Biochemist: The target is RimI, the ribosomal protein S18 acetylase, from Thermoactinomycetaceae. Its sequence is: MEYIFRTIKPSDAPLLQEFLYLAIYVPEGEQPPAREIVERPELSRYLENWGQPGDIGFIAELRKNSQPIGAAWFRQFSKEKPGYGFVAENIPELSIAVLPEYRRQGLGRDLLTRLIHQARLEGFPGLSLSVSKQNPAIRLYERLDFKPVRDLGDTQVMQRVF

The starting design is a 78-residue minibinder: NKVILSEEARQKKIKVAEDVFGEFAEEAKFDPEQIKTVEKMLKKFAKLKEKDEKRELFEKMVFKMLEFARENEEKAKQ

Computed backbone of the complex, before any changes:
């Protein structure tokens, strides 16, 4: 499988909304939420008005046909309007999603690696994320040197310091 | 719009790119040809002064290093 990365543009907002929905962890056997959940303020802030200072993200596309198959992005939040994985205003919080049929093939690692090193290049001191404790992606985050920094019960906040 | 980096900002980005390259090369055990390829890109990266041009080349550098790392993982499985 051959793919390329391209930078997320403001015109990608509908596509980002699809990947935000896919980023919501749904345990095996549970019903996925309604698609409209991503319109709630606590979720829409992850992508709304994309292109603010500090917004950085990548779409993975199949080289063959330019089909989007995954995305990873980050954004800075504030104490007043935080994300679920908020640590500090100067530490962006990331989101990542890969289409189910393209999972466990190294794409998630490549997207995160690309995003992490871009954050380093831009001078950010770290990145954070929120993740369900049942999500197998935790093992990937640990391999990429993310460490838990807050326990929220069913979820946790993880952070990588650069 | 072109953004020309200050010398201080340029040097900071060079340091990051050097660190990222060293980390990849050590962890994925780059061979001499892989090292040579990325060093060539890093030399070009160091000379660039425009912010977007540096970002674009860095993107290509990281993608190339990911390709080399994947190649080396496949060889280690054989």
């Amino acid at each position: 499988m051959e793919y390329i990365f391209r930078t997320i543009k403001p015109s990608d907002a509908p596509l980002l909304q699809e990947f935000l929905y896919l980023a919501i962890y749904v345990p095996e056997g549970e019903q996925p939420p309604a698609r409209e959940i991503v319109e709630r303020p606590e979720l829409s802030r992850y992508l709304e008005n994309w292109g603010q200072p500090g917004d950085i993200g990548f779409i993975a596309e199949l080289r063959k046909n330019s089909q989007p198959i995954g995305a990873a992005w980050f954004r800075q939040f504030s104490k007043e309007k935080p994300g679920y994985g908020f640590v500090a205003e100067n530490i962006p919080e990331l989101s990542i999603a890969v289409l189910p049929e393209y999972r466990r093939q190294g794409l998630g690692r490549d997207l995160l690696t690309r995003l992490i090193h871009q954050a380093r290049l831009e001078g950010f001191p770290g990145l954070s994320l929120s993740v369900s404790k049942q999500n197998p992606a935790i093992r990937l985050y640990e391999r990429l040197d993310f460490k838990p920094v807050r326990d929220l019960g069913d979820t946790q906040v993880m952070q990588r310091v650069f | 719009n072109k953004v020309i980096l200050s010398e201080e900002a340029r040097q900071k980005k060079i340091k990051v790119a050097e660190d990222v390259f060293g980390e990849f090369a050590e962890e994925a055990k780059f061979d001499p040809e892989q090292i040579k390829t990325v060093e060539k890109m890093l030399k070009k990266f160091a000379k660039l002064k425009e912010k977007d041009e540096k970002r674009e080349l860095f993107e290509k550098m990281v993608f190339k290093m990911l390709e080399f790392a994947r190649e080396n993982e496949e060889k280690a499985k054989q």

Where does it sit?

Structural biologist: Its first and third helices lie against a target helix, from about Arg109 to Glu122, and a neighboring strand. The structures are computed, so every effect on binding is a prediction, not a measurement. Each round is compared with the reference, the best design so far.

Biochemist: Round one is E23W, in helix 1, where Glu23 forms a salt bridge with target Arg120. Does it improve recognition of the target?

Structural biologist: No, predicted recognition worsens greatly. Trp23 only grazes target His117, so it probably gives up a useful charge pair for little in return.

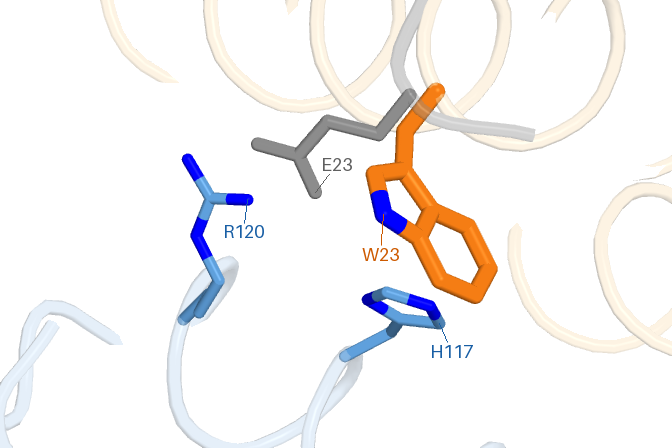
E23W near target His117 and Arg120, with the old side chain gray, the new one orange and target residues blue. Here and below, any dashes link polar atoms that lie close in one sampled model; some don't hold up in repeat predictions, and the text doesn't count them.

Biochemist: In helix 3, Arg55 pairs with target Glu122. Does R55E improve binding, or is it a liability?

Structural biologist: It's predicted to be a serious liability. Glu55 cannot be placed reliably, so repulsion from target Glu122 is only an inference.

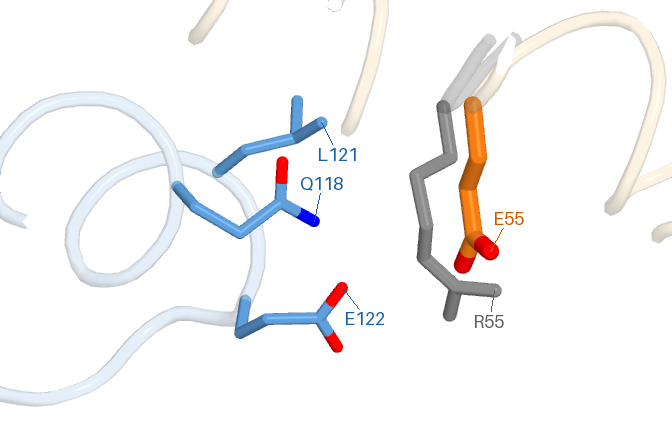
R55E beside target Gln118, Leu121 and Glu122.

Biochemist: Leu66, also in helix 3, rests against target Asp110 and Thr113. Would L66I be a step backward?

Structural biologist: No, a predicted step forward, and it becomes the reference. Ile66 touches the same residues, so the contacts don't explain the gain.

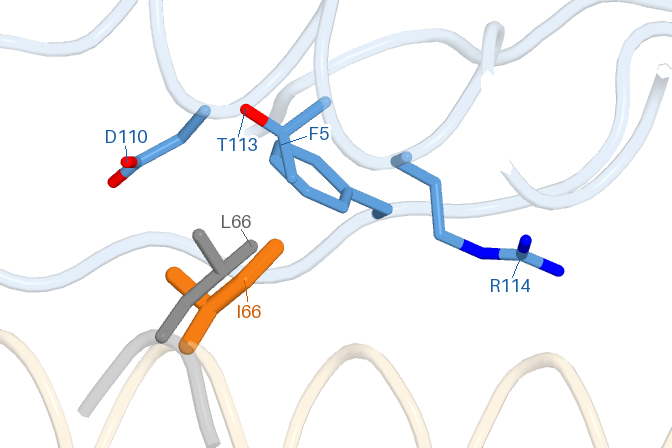
L66I with target Phe5, Asp110, Thr113 and Arg114.

Biochemist: Glu59 in helix 3 lies against target Arg114 and forms a salt bridge with it. Does E59N improve recognition?

Structural biologist: Yes, modeled recognition improves, and the substitution is kept. Asn59 still lies against that arginine, now with a hydrogen bond. A shorter side chain may fit well enough to outweigh the lost charge pair.

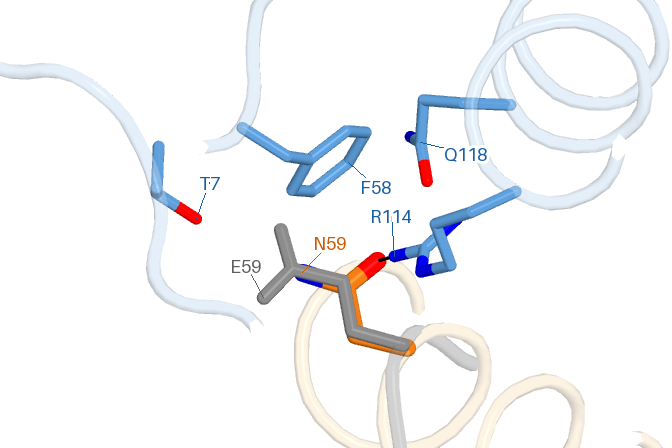
E59N near target Thr7, Arg114 and Gln118.

Biochemist: On this new reference, does R55E help or hurt when it replaces the arginine paired with target Glu122?

Structural biologist: It hurts predicted binding, so Arg55 stays. This time Glu55 sits close to target Glu122, supporting the idea that the two negative charges repel.

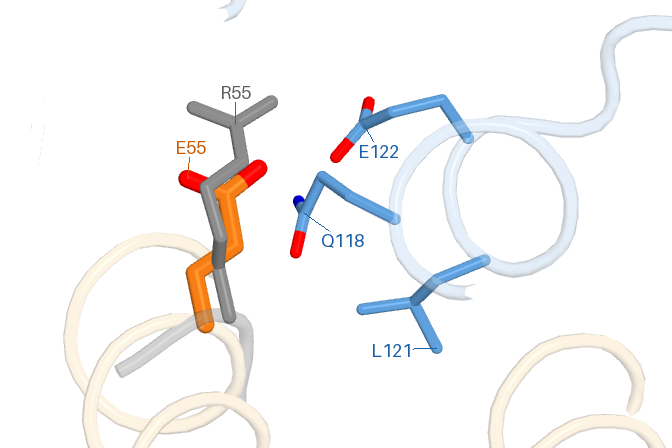
R55E with target Gln118, Leu121 and Glu122.

Biochemist: Val62 in helix 3 nestles against target Arg114 and His117. Would V62Q be a step backward?

Structural biologist: Yes, computed binding worsens sharply. Gln62 keeps both contacts and hydrogen-bonds to the histidine, but binder Phe63 loses touch with target Phe5. Burying a polar amide may cost more than the bond repays.

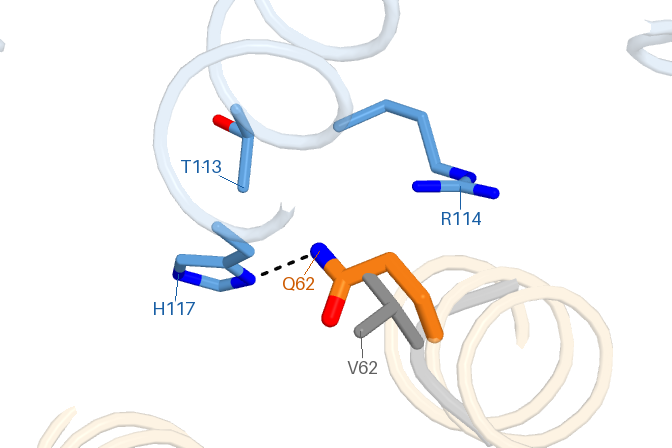
V62Q beside target Thr113, Arg114 and His117.

Biochemist: N59G removes the side chain that hydrogen-bonds to target Arg114. Does it confer better recognition?

Structural biologist: Yes, predicted recognition improves, and Gly59 joins the reference. It makes only faint contact with that arginine. Glycine usually destabilizes helices, so relief of crowding may be what pays here.

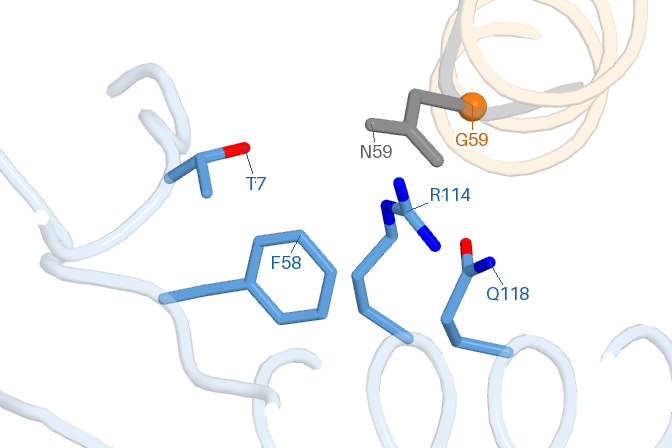
N59G near target Thr7, Arg114 and Gln118.

Biochemist: V62W puts tryptophan where valine meets target Arg114 and His117. Is that an improvement or a liability?

Structural biologist: A major liability, as modeled. Trp62 adds target Phe5, Asp110 and Thr113 to its contacts and hydrogen-bonds to His117. However, binder Phe24 loses target Thr113 and His117, and binder Ile66 loses target Asp110. The bulky ring probably pushes its neighbors off the surface.

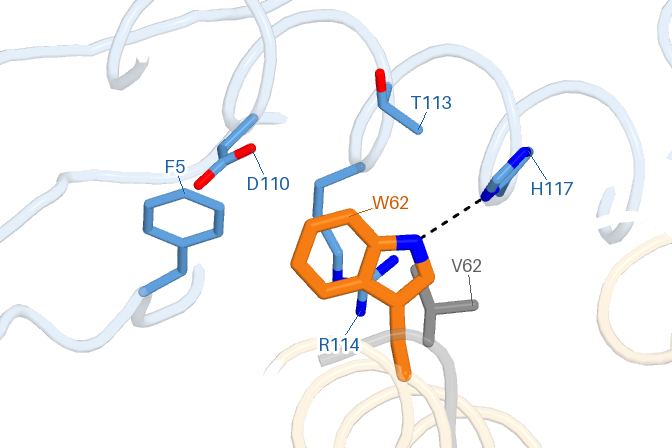
V62W among target Phe5, Asp110, Thr113, Arg114 and His117.

Biochemist: Ala25 in helix 1 has no consistent target contact. Would A25E set the binder back?

Structural biologist: No, the prediction is more like standing still, so the reference stays. Glu25 also finds no steady partner, which likely explains it, though binder Ile66 now touches target Met1.

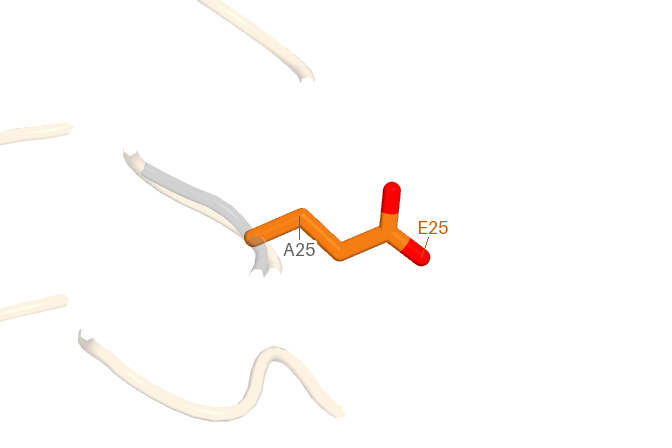
A25E, with no target residue close enough to draw.

Biochemist: Does V62L, at the valine touching target Arg114 and His117, improve recognition?

Structural biologist: No; predicted recognition is essentially unaffected, and Val62 stays. Leu62 holds both contacts, and binder Ile66 also reaches target Arg114. This spot seems to suit modest aliphatic side chains.

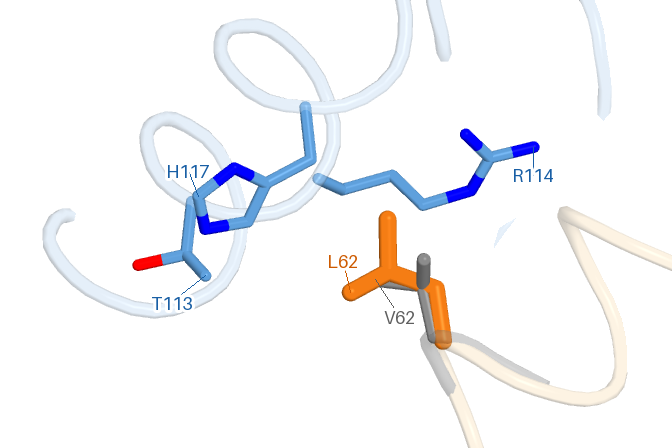
V62L beside target Thr113, Arg114 and His117.

Biochemist: Phe24 in helix 1 leans on target Thr113 and His117. Does F24V improve binding, or is it a liability?

Structural biologist: Neither; it's computed to be neutral and isn't kept. Val24 just brushes the histidine, while binder Phe45 meets target Leu121 and binder Ile66 meets target Arg114. Those contacts may compensate, or the ring may contribute little.

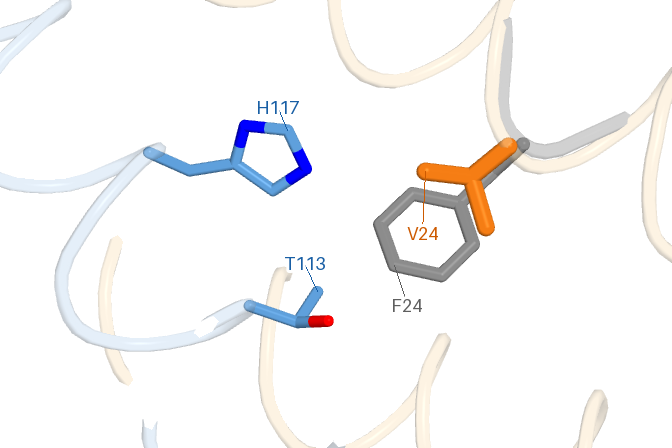
F24V with target Thr113 and His117.

Biochemist: Phe63 in helix 3 covers Ile4 and Phe5 on the target's strand. Would F63D be a step backward?

Structural biologist: No, predicted binding holds level, and Phe63 stays. Asp63 forms a salt bridge with target Arg114 instead, plausibly offsetting the lost hydrophobic contact.

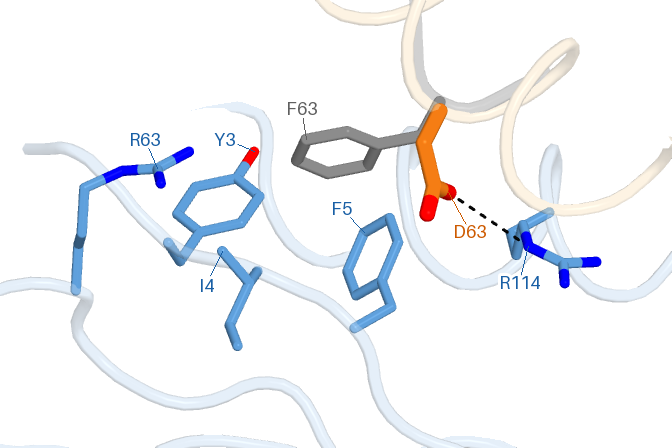
F63D near target Ile4, Phe5 and Arg114.

Biochemist: Binder Gly59 scarcely reaches target Arg114. Does G59K confer improved recognition?

Structural biologist: No, modeled recognition becomes far worse. Lys59 hydrogen-bonds to target Thr7 and presses against the target's Phe58 and Arg114. A long, positive side chain beside an arginine probably brings both crowding and repulsion.

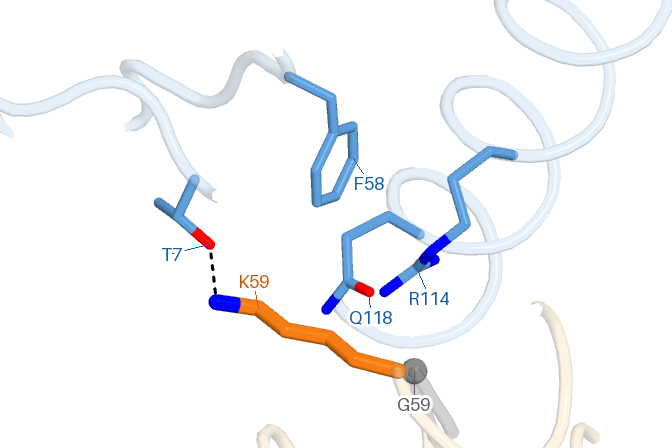
G59K among target Thr7, Phe58, Arg114 and Gln118.

Biochemist: R55K keeps the positive charge of the residue paired with target Glu122. Is it a gain or a liability?

Structural biologist: Neither, by prediction, so Arg55 remains. Lys55 rests against target Gln118 without the salt bridge, and binder Ile66 picks up target Met1. Avoiding negative charge here may matter more than making that bridge.

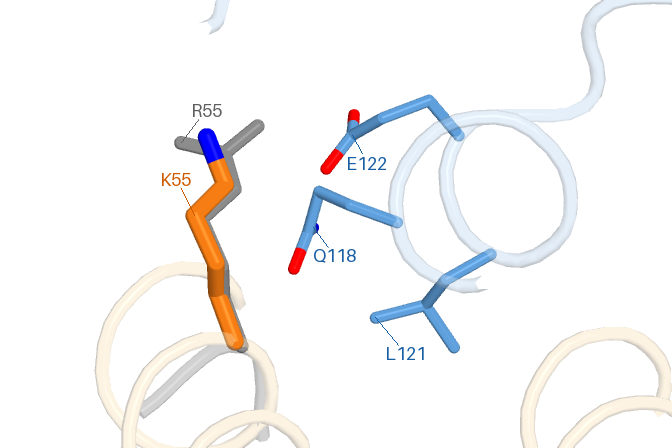
R55K beside target Gln118, Leu121 and Glu122.

Biochemist: Val3 sits in a binder loop without lasting target contact. Would V3N be a step backward?

Structural biologist: No, expected binding stands still, as does the reference. Asn3 doesn't engage the target either, which is presumably why.

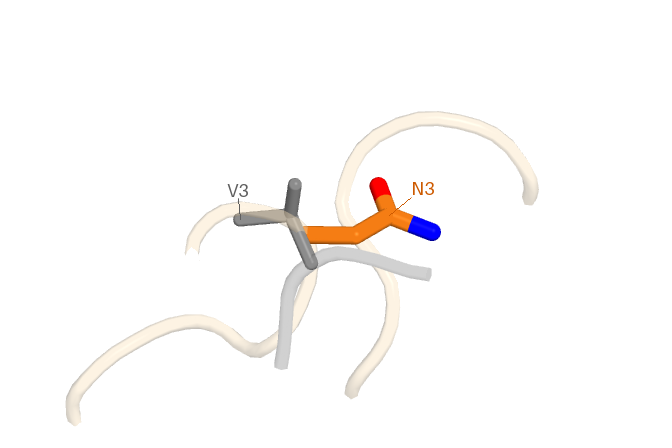
V3N, with no target residue near enough to show.

Biochemist: F24S replaces the ring lying against target Thr113 and His117. Does recognition improve?

Structural biologist: No; it's predicted to be unaffected, and Phe24 stays. Ser24 only skims the histidine, while binder Ile66 gains target Met1. Together with the valine result, this suggests the ring is dispensable.

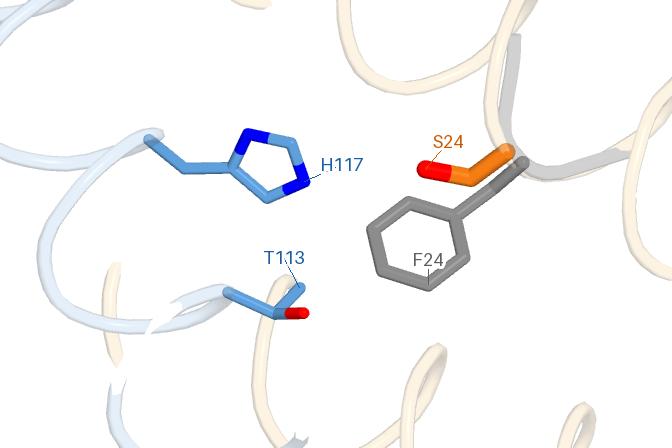
F24S with target Thr113 and His117.

Biochemist: I66L restores leucine where isoleucine contacts target Asp110 and Thr113. Does it help, or is it a liability?

Structural biologist: Neither; it's neutral in the model, and Ile66 stays. Leu66 has the same partners. Isoleucine's earlier advantage may depend on binder position 59, which has since changed, but the contacts offer no explanation.

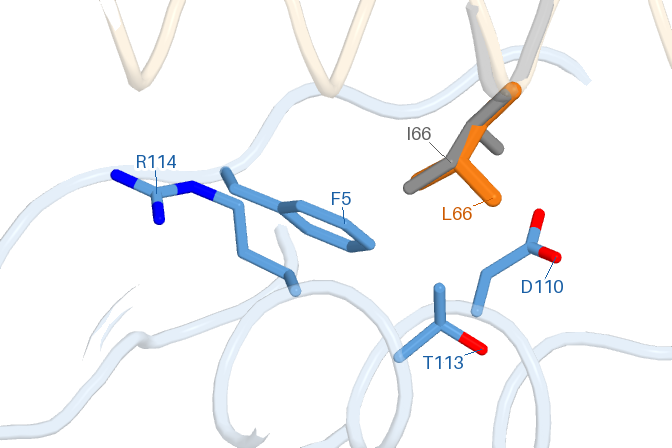
I66L with target Phe5, Asp110, Thr113 and Arg114.

Biochemist: Arg70 in helix 3 forms a salt bridge with target Asp110 and hydrogen-bonds to target Tyr3 and the backbone of Gln105 and Gly106. It also lies near target Arg109. Would R70L be a step backward?

Structural biologist: No, more like standing still in the predictions, and it isn't kept. Leu70 trades that network for contact with target Met1, which binder Ile66 also touches. Relief of repulsion from target Arg109 may balance the lost bonds.

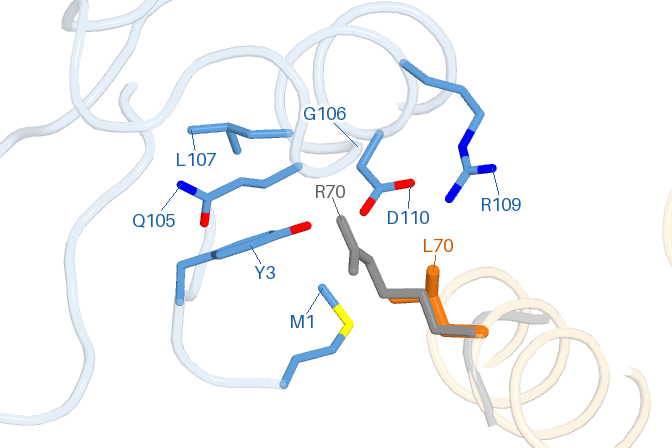
R70L near target Met1, Tyr3, Gln105, Gly106, Arg109 and Asp110.

Biochemist: Does R70T, replacing the same arginine and its polar network, improve recognition?

Structural biologist: No; computed recognition is about the same, and Arg70 stays. Thr70 makes only glancing contact with target Met1, Arg109 and Asp110, so the network seems to add little overall.

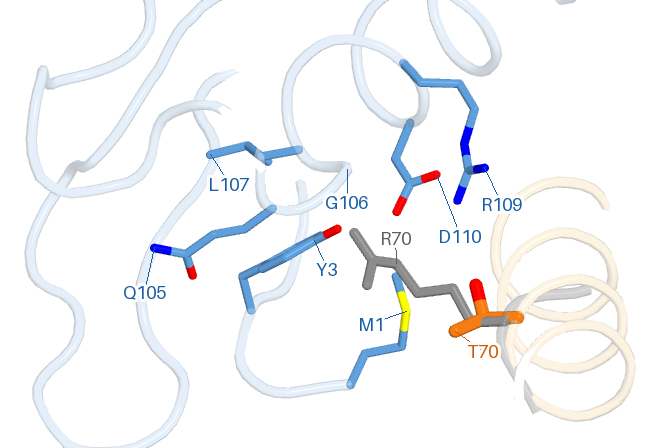
R70T near target Met1, Tyr3, Arg109 and Asp110.

Biochemist: Which design ranks best overall?

Structural biologist: The one carrying L66I and E59G, the latter by way of asparagine. Its predicted binding is far better than the starting design's, and its interface is modeled with confidence. Its sequence is: NKVILSEEARQKKIKVAEDVFGEFAEEAKFDPEQIKTVEKMLKKFAKLKEKDEKRELFGKMVFKMIEFARENEEKAKQ

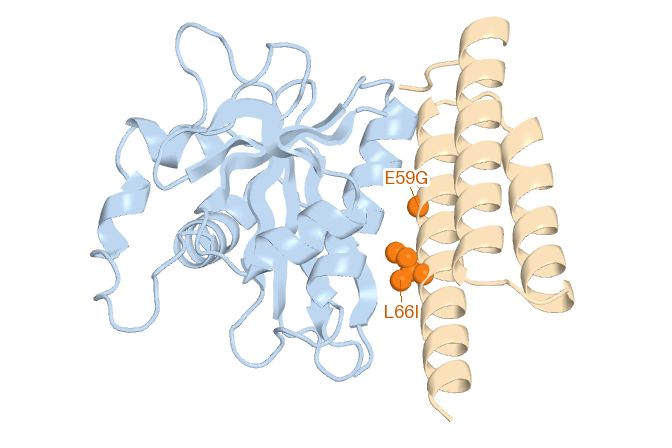
The final complex, with the target pale blue, the binder pale orange and side chains that differ from the start as orange spheres.

Biochemist: So what does this target want from a binder?

Structural biologist: The predictions favor complementary charges around a snug center. On the binder, that means glutamate at 23 facing target Arg120, arginine or lysine at 55 near target Glu122, and valine or leucine at 62 against target Arg114 and His117. Glycine is the best residue tried at 59, and isoleucine at 66 matches or beats leucine.

Binder Lys13, Val16, Val20 and Phe58 cover the target's His117 to Leu121 stretch, while binder Glu67 and Glu73 pair with target Arg63 and Arg109, respectively, though no substitution tests them. Binder positions 24, 63 and 70 tolerate the changes tried despite their contacts.

The predictions disfavor tryptophan at 23, negative charge at 55, a long charged side chain at 59, and a polar or very bulky one at 62, even when it adds a hydrogen bond.